Student: The target is an Enterococcus FAD/NAD(P)-binding domain-containing protein, possibly just one domain: MLLTRCKNYHLYQLSQTEQEIQKAKTREFGDRILVMGSCFLDCQVAVELAEQGKEVIIIERLDELLHDCLHSPMRAELMKRLEALVVLFYLETIIIKVEKDQVYLMNQENIKTSLTVDTIIVPKNYEFC

The starting nanobody, numbered sequentially, is: QVQLQESGGGLVQAGGSLRLSCAASGSPVGDNAMGWYRQAPGKEREFVAGINSRGNTIYADSVKGRFTISRDNAKNTVYLQMNSLKPEDTAVYYCAVSSRDRGSFPTFRRKDFAYWGQGTQVTVSS

Backbone model:
């Protein structure tokens, strides 16, 4: 499932030692994952990663997650699954800077924070999601 | 239903410290995000600090390094330790607890907070 979905995503691995750079050729995600976007597919990827024991955080530039399925009965079930897996997300939030393994975020109220992240997952169609 | 009661405000000289407390009653709030906002006269209520259910904290730039938010789930209480206080910190400070309507997600936006206290005055003199 996850490998099939990887064709739709760019993966950005952060904070690599020489040994970690060599391991990156094996497509390892690390333990701390940031997913950009919260469309239905993005949230399914987040669930799959969280089920593998990854620490997953979603950021969403819009005011609503799962905005591509607001009227679907599957939306409520997916939201319940995200909560049970303790997937965190930040609404109306963008990445403003990345330095090594630190990702700096800012929301619509100009509140800034940083997260330690091993991999950023970006949908190839992020602009249209 | 959650009811919030702030305490610990008062008058302090610049450079001093205060610790605000916010006791929640009615329901446990350990699974919710909690935060502090403040409102100075003639200004809109602004974000000060937040803490989510996993213990991640966020601070407004103006207070980062000087203020510390923490929580004690056994006492159903959130705290704001305010050090190196400046006259610009003078405001009514409000405690807030998130709604679970948005999937218990810790975004720290004003609209994500459903429950608010009545506020406690902090006045920092020169």
């Amino acid at each position: 499932m996850l490998l099939t979905r990887c064709k739709n995503y760019h993966l950005y691995q952060l904070s690599q030692t020489e040994q970690e750079i060599q391991k990156a050729k094996t497509r390892e995600f690390g333990d701390r994952i940031l997913v950009m976007g919260s469309c239905f597919l993005d949230c399914q990827v987040a669930v799959e990663l969280a089920e593998q024991g990854k620490e997953v955080i979603i950021i969403e530039r819009l005011d609503e997650l799962l905005h591509d399925c607001l009227h679907s009965p599957m939306r409520a079930e997916l939201m319940k699954r995200l909560e049970a897996l303790v997937v965190l997300f930040y609404l109306e939030t963008i990445i403003i800077k990345v330095e090594k393994d630190q990702v700096y975020l800012m929301n619509q109220e100009n509140i800034k924070t940083s997260l330690t992240v091993d991999t950023i997952i970006v949908p190839k169609n992020y602009e249209f999601c | 239903q959650v009811q919030l009661q702030e305490s610990g405000g008062g008058l302090v000289q610049a450079g001093g410290s205060l610790r605000l407390s916010c006791a929640a009653s009615g329901s446990p709030v350990g699974d919710n995000a909690m935060g502090w906002y403040r409102q100075a006269p003639g200004k809109e209520r602004e974000f000060v600090a937040g803490i989510n259910s996993r213990g991640n904290t966020i601070y407004a730039d103006s207070v980062k390094g000087r203020f510390t938010i923490s929580r004690d789930n056994a006492k159903n209480t959130v705290y704001l330790q305010m050090n190196s206080l400046k006259p610009e910190d003078t405001a009514v400070y409000y405690c807030a607890v998130s709604s679970r309507d948005r999937g218990s997600f810790p975004t720290f936006r004003r609209k994500d907070f459903a429950y608010w206290g009545q506020g406690t005055q902090v006045t920092v003199s020169s």

Where does it sit?

Tutor: Mainly along target residues 83 to 93, from helical E83 through the strand L88 to L91, and along residues 107 to 114. The binder's CDR3 supplies most contacts, helped by CDR2 and the framework. All structures, and all gains or losses in binding, are computed rather than measured.

Student: In CDR3, K111 forms salt bridges with target D63 and E92. What does K111N do?

Tutor: It ranks lower, and no reliable pose emerges. That acidic patch probably favors a positive charge, which asparagine lacks. The starting design remains the running best.

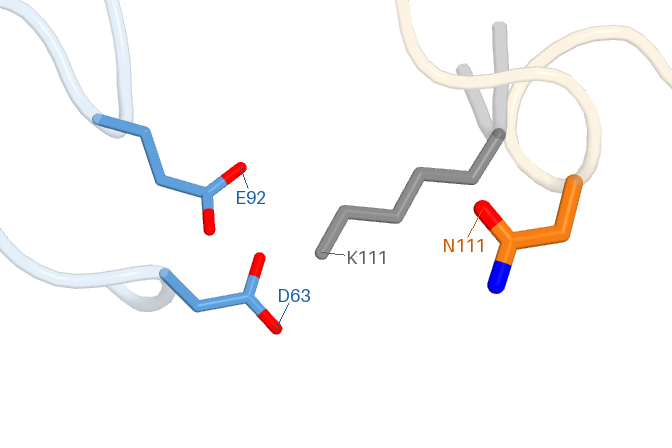
K111N laid onto the earlier pose near target D63 and E92, with the old side chain gray, the new orange and target residues blue. Here and below, any dashes link polar atoms that lie close in one sampled model; the description keeps to bonds found in a majority of the models.

Student: What about I58V with T107N? I58 in CDR2 touches target I111 and T113, while T107 in CDR3 rests against Y90 and L91.

Tutor: The pair comes out ahead in the prediction and becomes the running best. V58 keeps only I111. Binder N107 keeps Y90 and hydrogen-bonds to T93 and the L91 backbone. Its amide plausibly suits the strand's exposed polar groups, though neither substitution is tested alone.

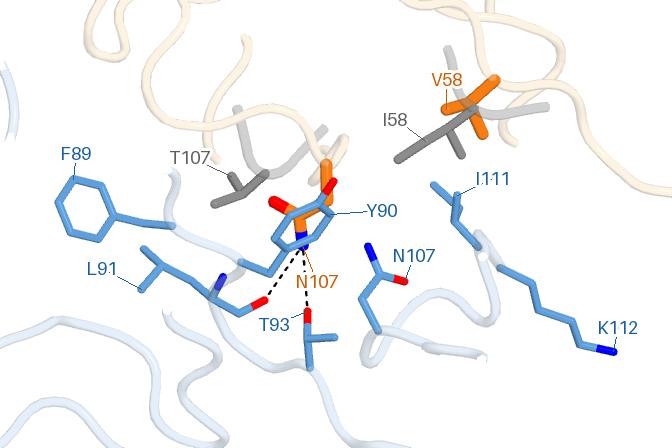
T107N and I58V, with target Y90, L91, T93 and I111.

Student: And R109H with K111R? Both original CDR3 residues pair with target E92, and R109 also contacts L91 and the D63 backbone.

Tutor: The predicted effect is strongly negative, with no dependable pose. Histidine is shorter and mostly neutral, so it may lose the salt bridge, but the bulkier R111 could also matter.

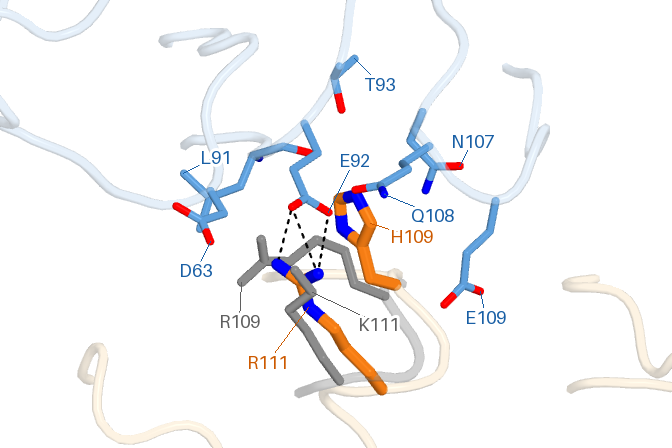
R109H and K111R near target D63, L91 and E92.

Student: P106 in CDR3 lies against target L88 and Y90. How does P106M fare?

Tutor: It scores above the running best and replaces it. M106 contacts L88, F89 and Y90 and makes a backbone hydrogen bond with F89. Unlike proline, methionine has a backbone NH to offer the strand, and its flexible side chain probably suits this hydrophobic surface.

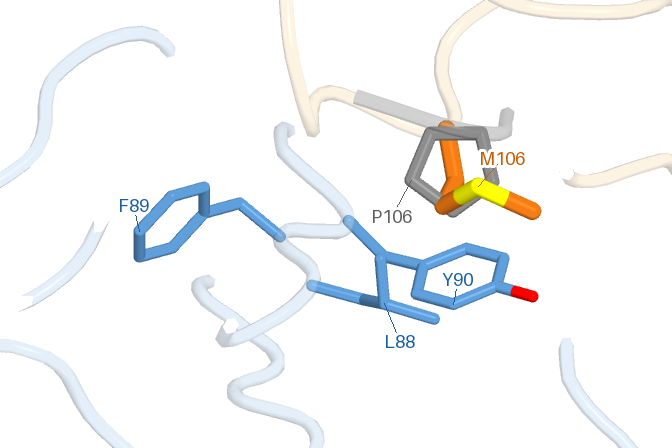
P106M beside target L88, F89 and Y90.

Student: Its neighbor F105 touches target L65, F89 and L91. What happens with F105L?

Tutor: That variant ranks far lower. Leucine retains F89 and L91 but no longer reaches L65. Reduced packing could contribute, although one contact is thin evidence for so large a drop.

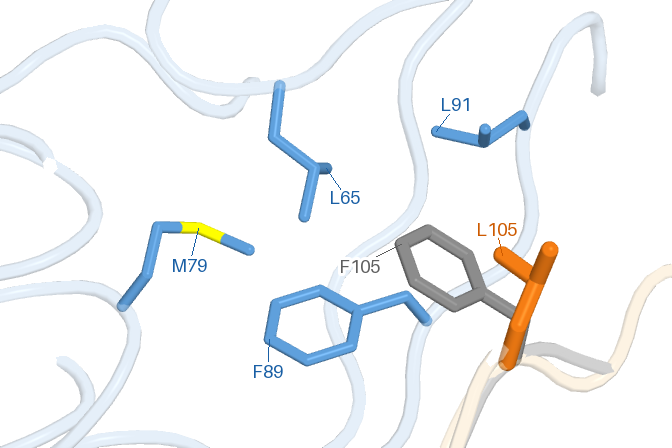
F105L among target L65, F89 and L91.

Student: Suppose that phenylalanine changes through F105N, together with R110K? R110, also in CDR3, hydrogen-bonds through its backbone to target E109.

Tutor: The predicted effect is positive, making this the running best. K110 keeps the bond and also packs against E109, while N105 touches only F89. Since L65 is lost here too, that loss alone cannot account for the leucine result. The contacts don't explain the gain, and either substitution could be responsible.

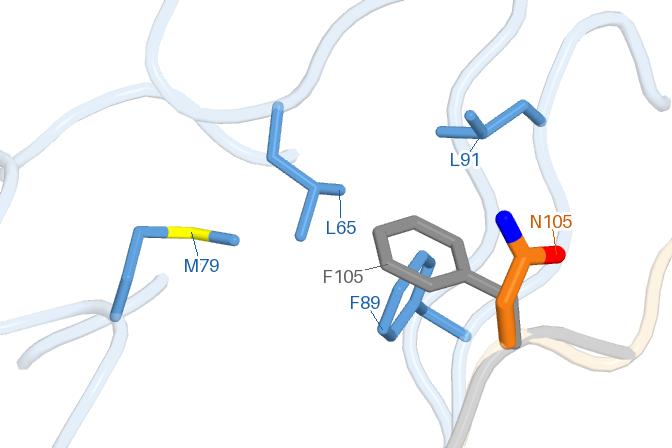
F105N with target L65, F89 and L91.

Student: How about M106T with R109H? M106 covers target L88 to Y90 and bonds to F89, and R109 now contacts E92 and E109.

Tutor: They come out far behind in the prediction, and the pose is uncertain. Threonine offers less hydrophobic surface, and histidine little charge. Both variants containing R109H suffer, which casts suspicion on it without isolating it.

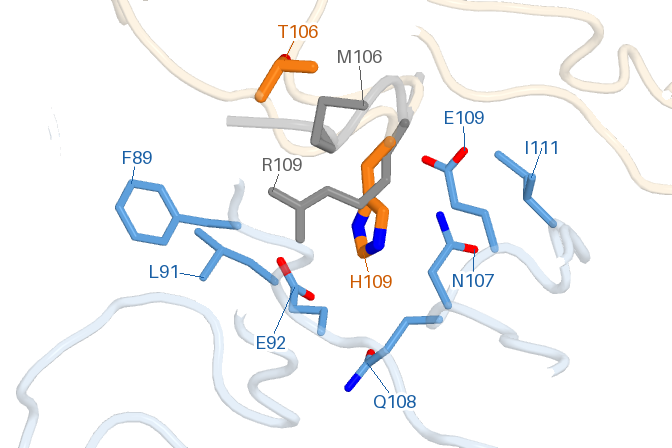
R109H and M106T near target F89, E92 and E109.

Student: What if M106, with those same strand contacts, reverts through M106P?

Tutor: It scores far below the running best. Proline still touches target L88, F89 and Y90, but the backbone bond disappears and the pose shifts. That supports the idea that the backbone NH helps anchor CDR3.

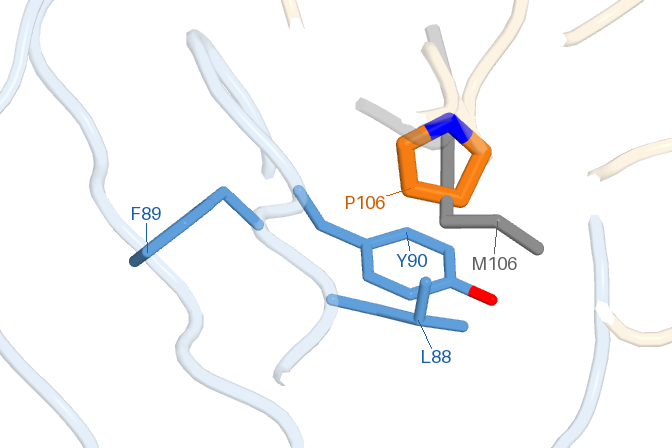
M106P against target L88, F89 and Y90.

Student: In CDR3, G103 grazes target E83. S104 hydrogen-bonds to E83 through both side chain and backbone, touches L88 and pairs with the F89 backbone. What do G103R and S104G do together?

Tutor: They rank much lower. R103 only brushes the target, and G104 keeps just the F89 bond. Binder R54 also loses its salt bridge with E83. Removing the serine hydroxyl may loosen this region, though the arginine could contribute.

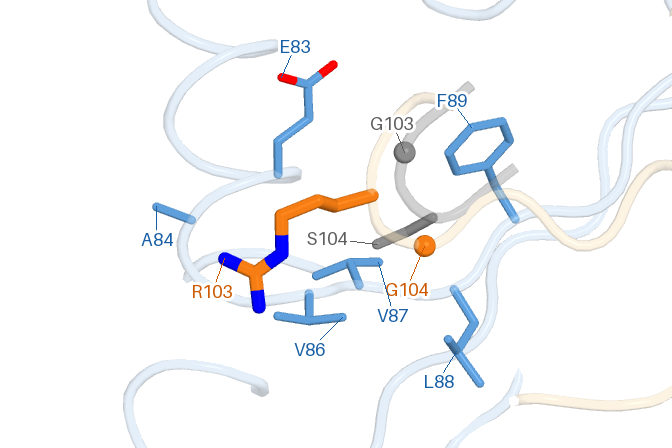
S104G and G103R near target E83, L88 and F89.

Student: And R54A with R102S? R54 in CDR2 makes that bridge to target E83, while R102 in CDR3 has no lasting contact.

Tutor: The predicted effect is negative. A54 makes no stable contact, and although S102 touches E83, S104 loses its bonds there. Weaker polar pairing with E83 is a plausible cause.

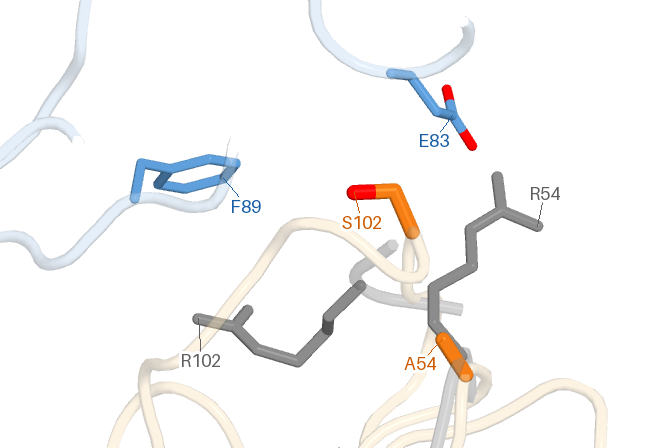
R54A and R102S with target E83 and F89.

Student: What about S104Y with K110Y? S104 holds target E83, L88 and F89, and K110 holds E109.

Tutor: This variant falls far behind in the prediction and has no trustworthy pose. A ring may crowd the serine's space, and replacing lysine removes a positive charge beside a glutamate. Their effects can't be separated.

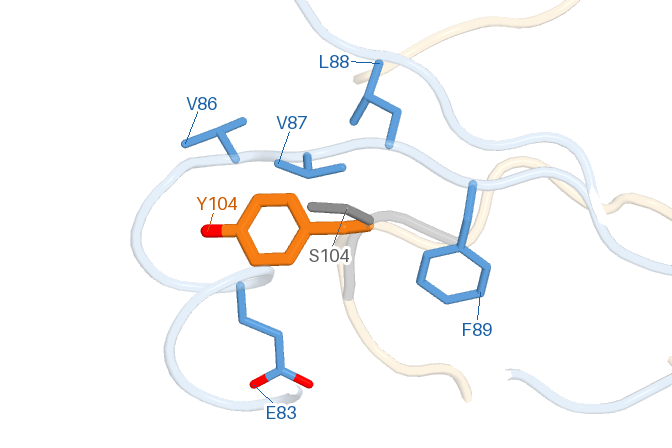
S104Y near target E83, L88 and F89.

Student: Neither S99 nor R102 in CDR3 touches the target consistently. How do S99L and R102S fare?

Tutor: They score far below the running best. L99 still has no steady contact and S102 hardly meets target E83, yet R54 and S104 both lose their bonds to it. The substitutions may act indirectly, through the loop's shape.

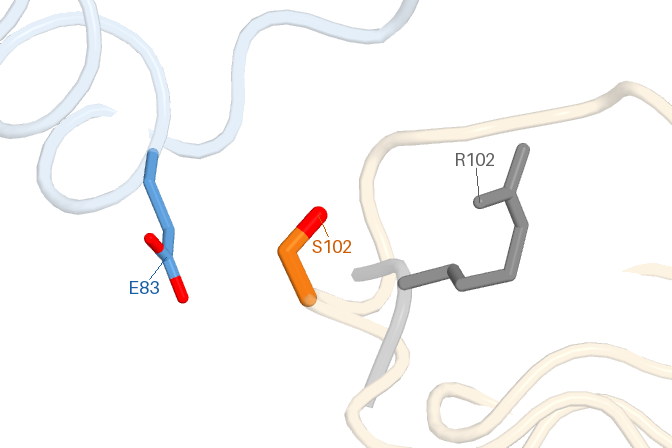
R102S near target E83, with the old binder laid onto the new pose.

Student: What does G103R do alone, given that the glycine only skims target E83?

Tutor: It ranks lower. Arginine also just skims E83, forming no salt bridge, although binder R102 gains one with E64. The contacts don't explain the decline; perhaps the loop needs glycine's flexibility. The larger drop with S104G included suggests that the serine matters too.

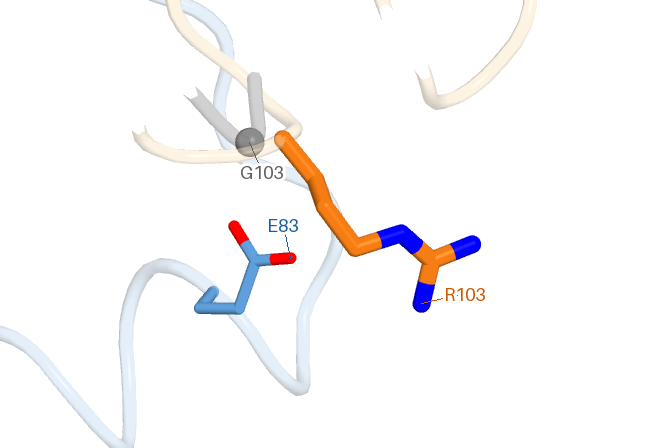
G103R beside target E83.

Student: R54 and S104 both bond to target E83. What follows from R54E with S104W?

Tutor: The predicted effect is large and negative. E54 touches V86, while W104 packs against L82, E83 and F89 and bonds to the V87 backbone. The salt bridge and hydrogen bonds to E83 vanish, and the new packing apparently cannot compensate. An acid near E83 may also be repelled.

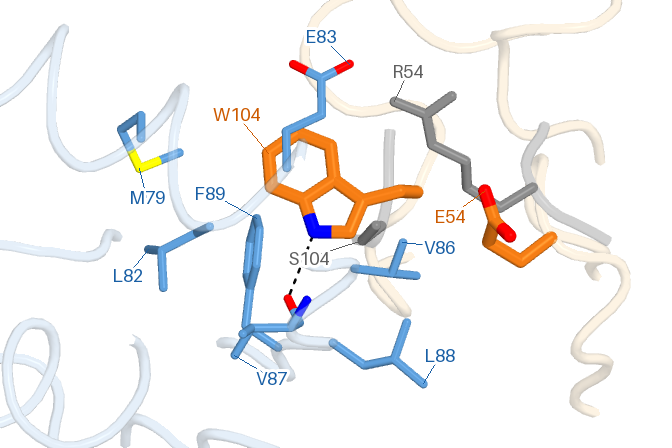
S104W and R54E with target L82, E83, V86, V87 and F89.

Student: And S104H with R109N, replacing the serine bonded to target E83 and the arginine paired with E92?

Tutor: They come out well behind in the prediction. H104 keeps the F89 backbone bond and touches E83, V86 and L88, but makes no hydrogen bond to E83. Binder N109 bonds to target N107 and loses the E92 bridge. Either loss could be costly.

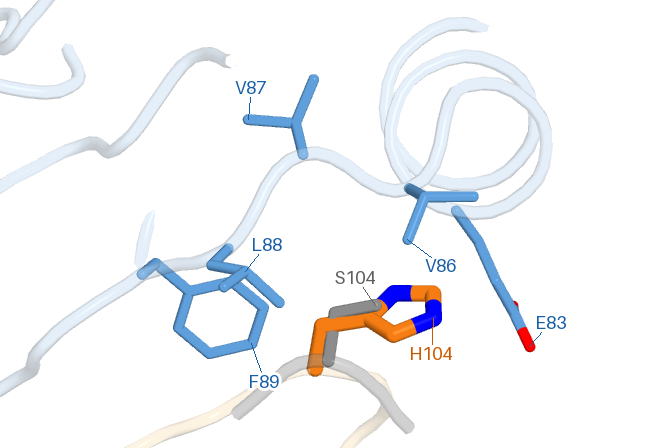
S104H near target E83, V86, L88 and F89.

Student: What does R54P do to the arginine's pairing with target E83?

Tutor: That variant ranks far lower. Proline has no lasting target contact, and the S104 side chain also loses its bond to E83. The drop exceeds that of the variant containing R54A, so proline may additionally distort CDR2.

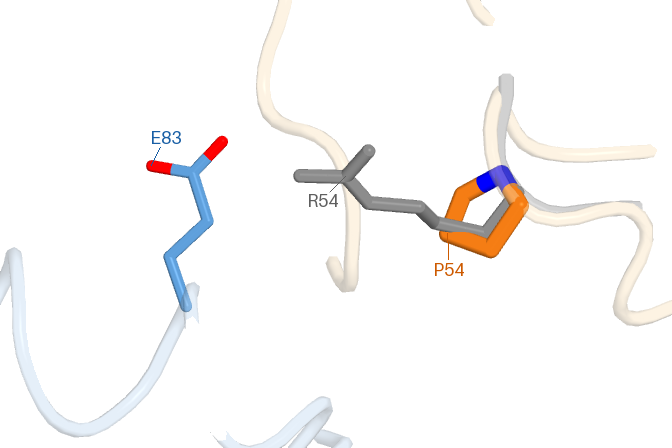
R54P near target E83.

Student: Which design is best overall?

Tutor: The one carrying I58V, T107N, P106M, F105N and R110K. It ranks far higher than the start, with a confidently predicted interface: QVQLQESGGGLVQAGGSLRLSCAASGSPVGDNAMGWYRQAPGKEREFVAGINSRGNTVYADSVKGRFTISRDNAKNTVYLQMNSLKPEDTAVYYCAVSSRDRGSNMNFRKKDFAYWGQGTQVTVSS

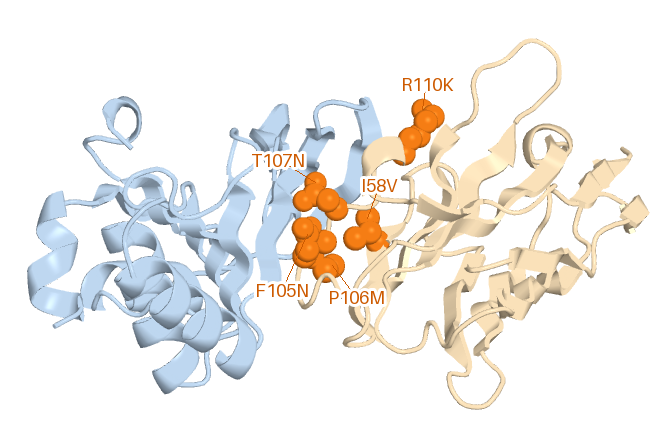
The final complex, with the target pale blue, the binder pale orange and side chains that differ from the start as orange spheres.

Student: So what does this target want from a binder?

Tutor: The predictions favor a CDR3 that hydrogen-bonds along the target's L88 to L91 strand. That means a small serine at binder position 104, a hydrophobic residue with a backbone NH, here methionine, at 106, and probably asparagine at 107. Position 105 need not be aromatic, at least alongside K110.

Around that strand, they favor positive charges: binder R54 facing target E83, R109 and K111 facing E92, and K110 beside E109. Binder F47 and V58 add packing against target I111, Y90 and T113.

They disfavor proline at 54 or 106, arginine at 103, leucine at 105 and asparagine at 111. Rings at 104 and replacements of R102 or R109 also look unfavorable, though that evidence comes only from paired substitutions.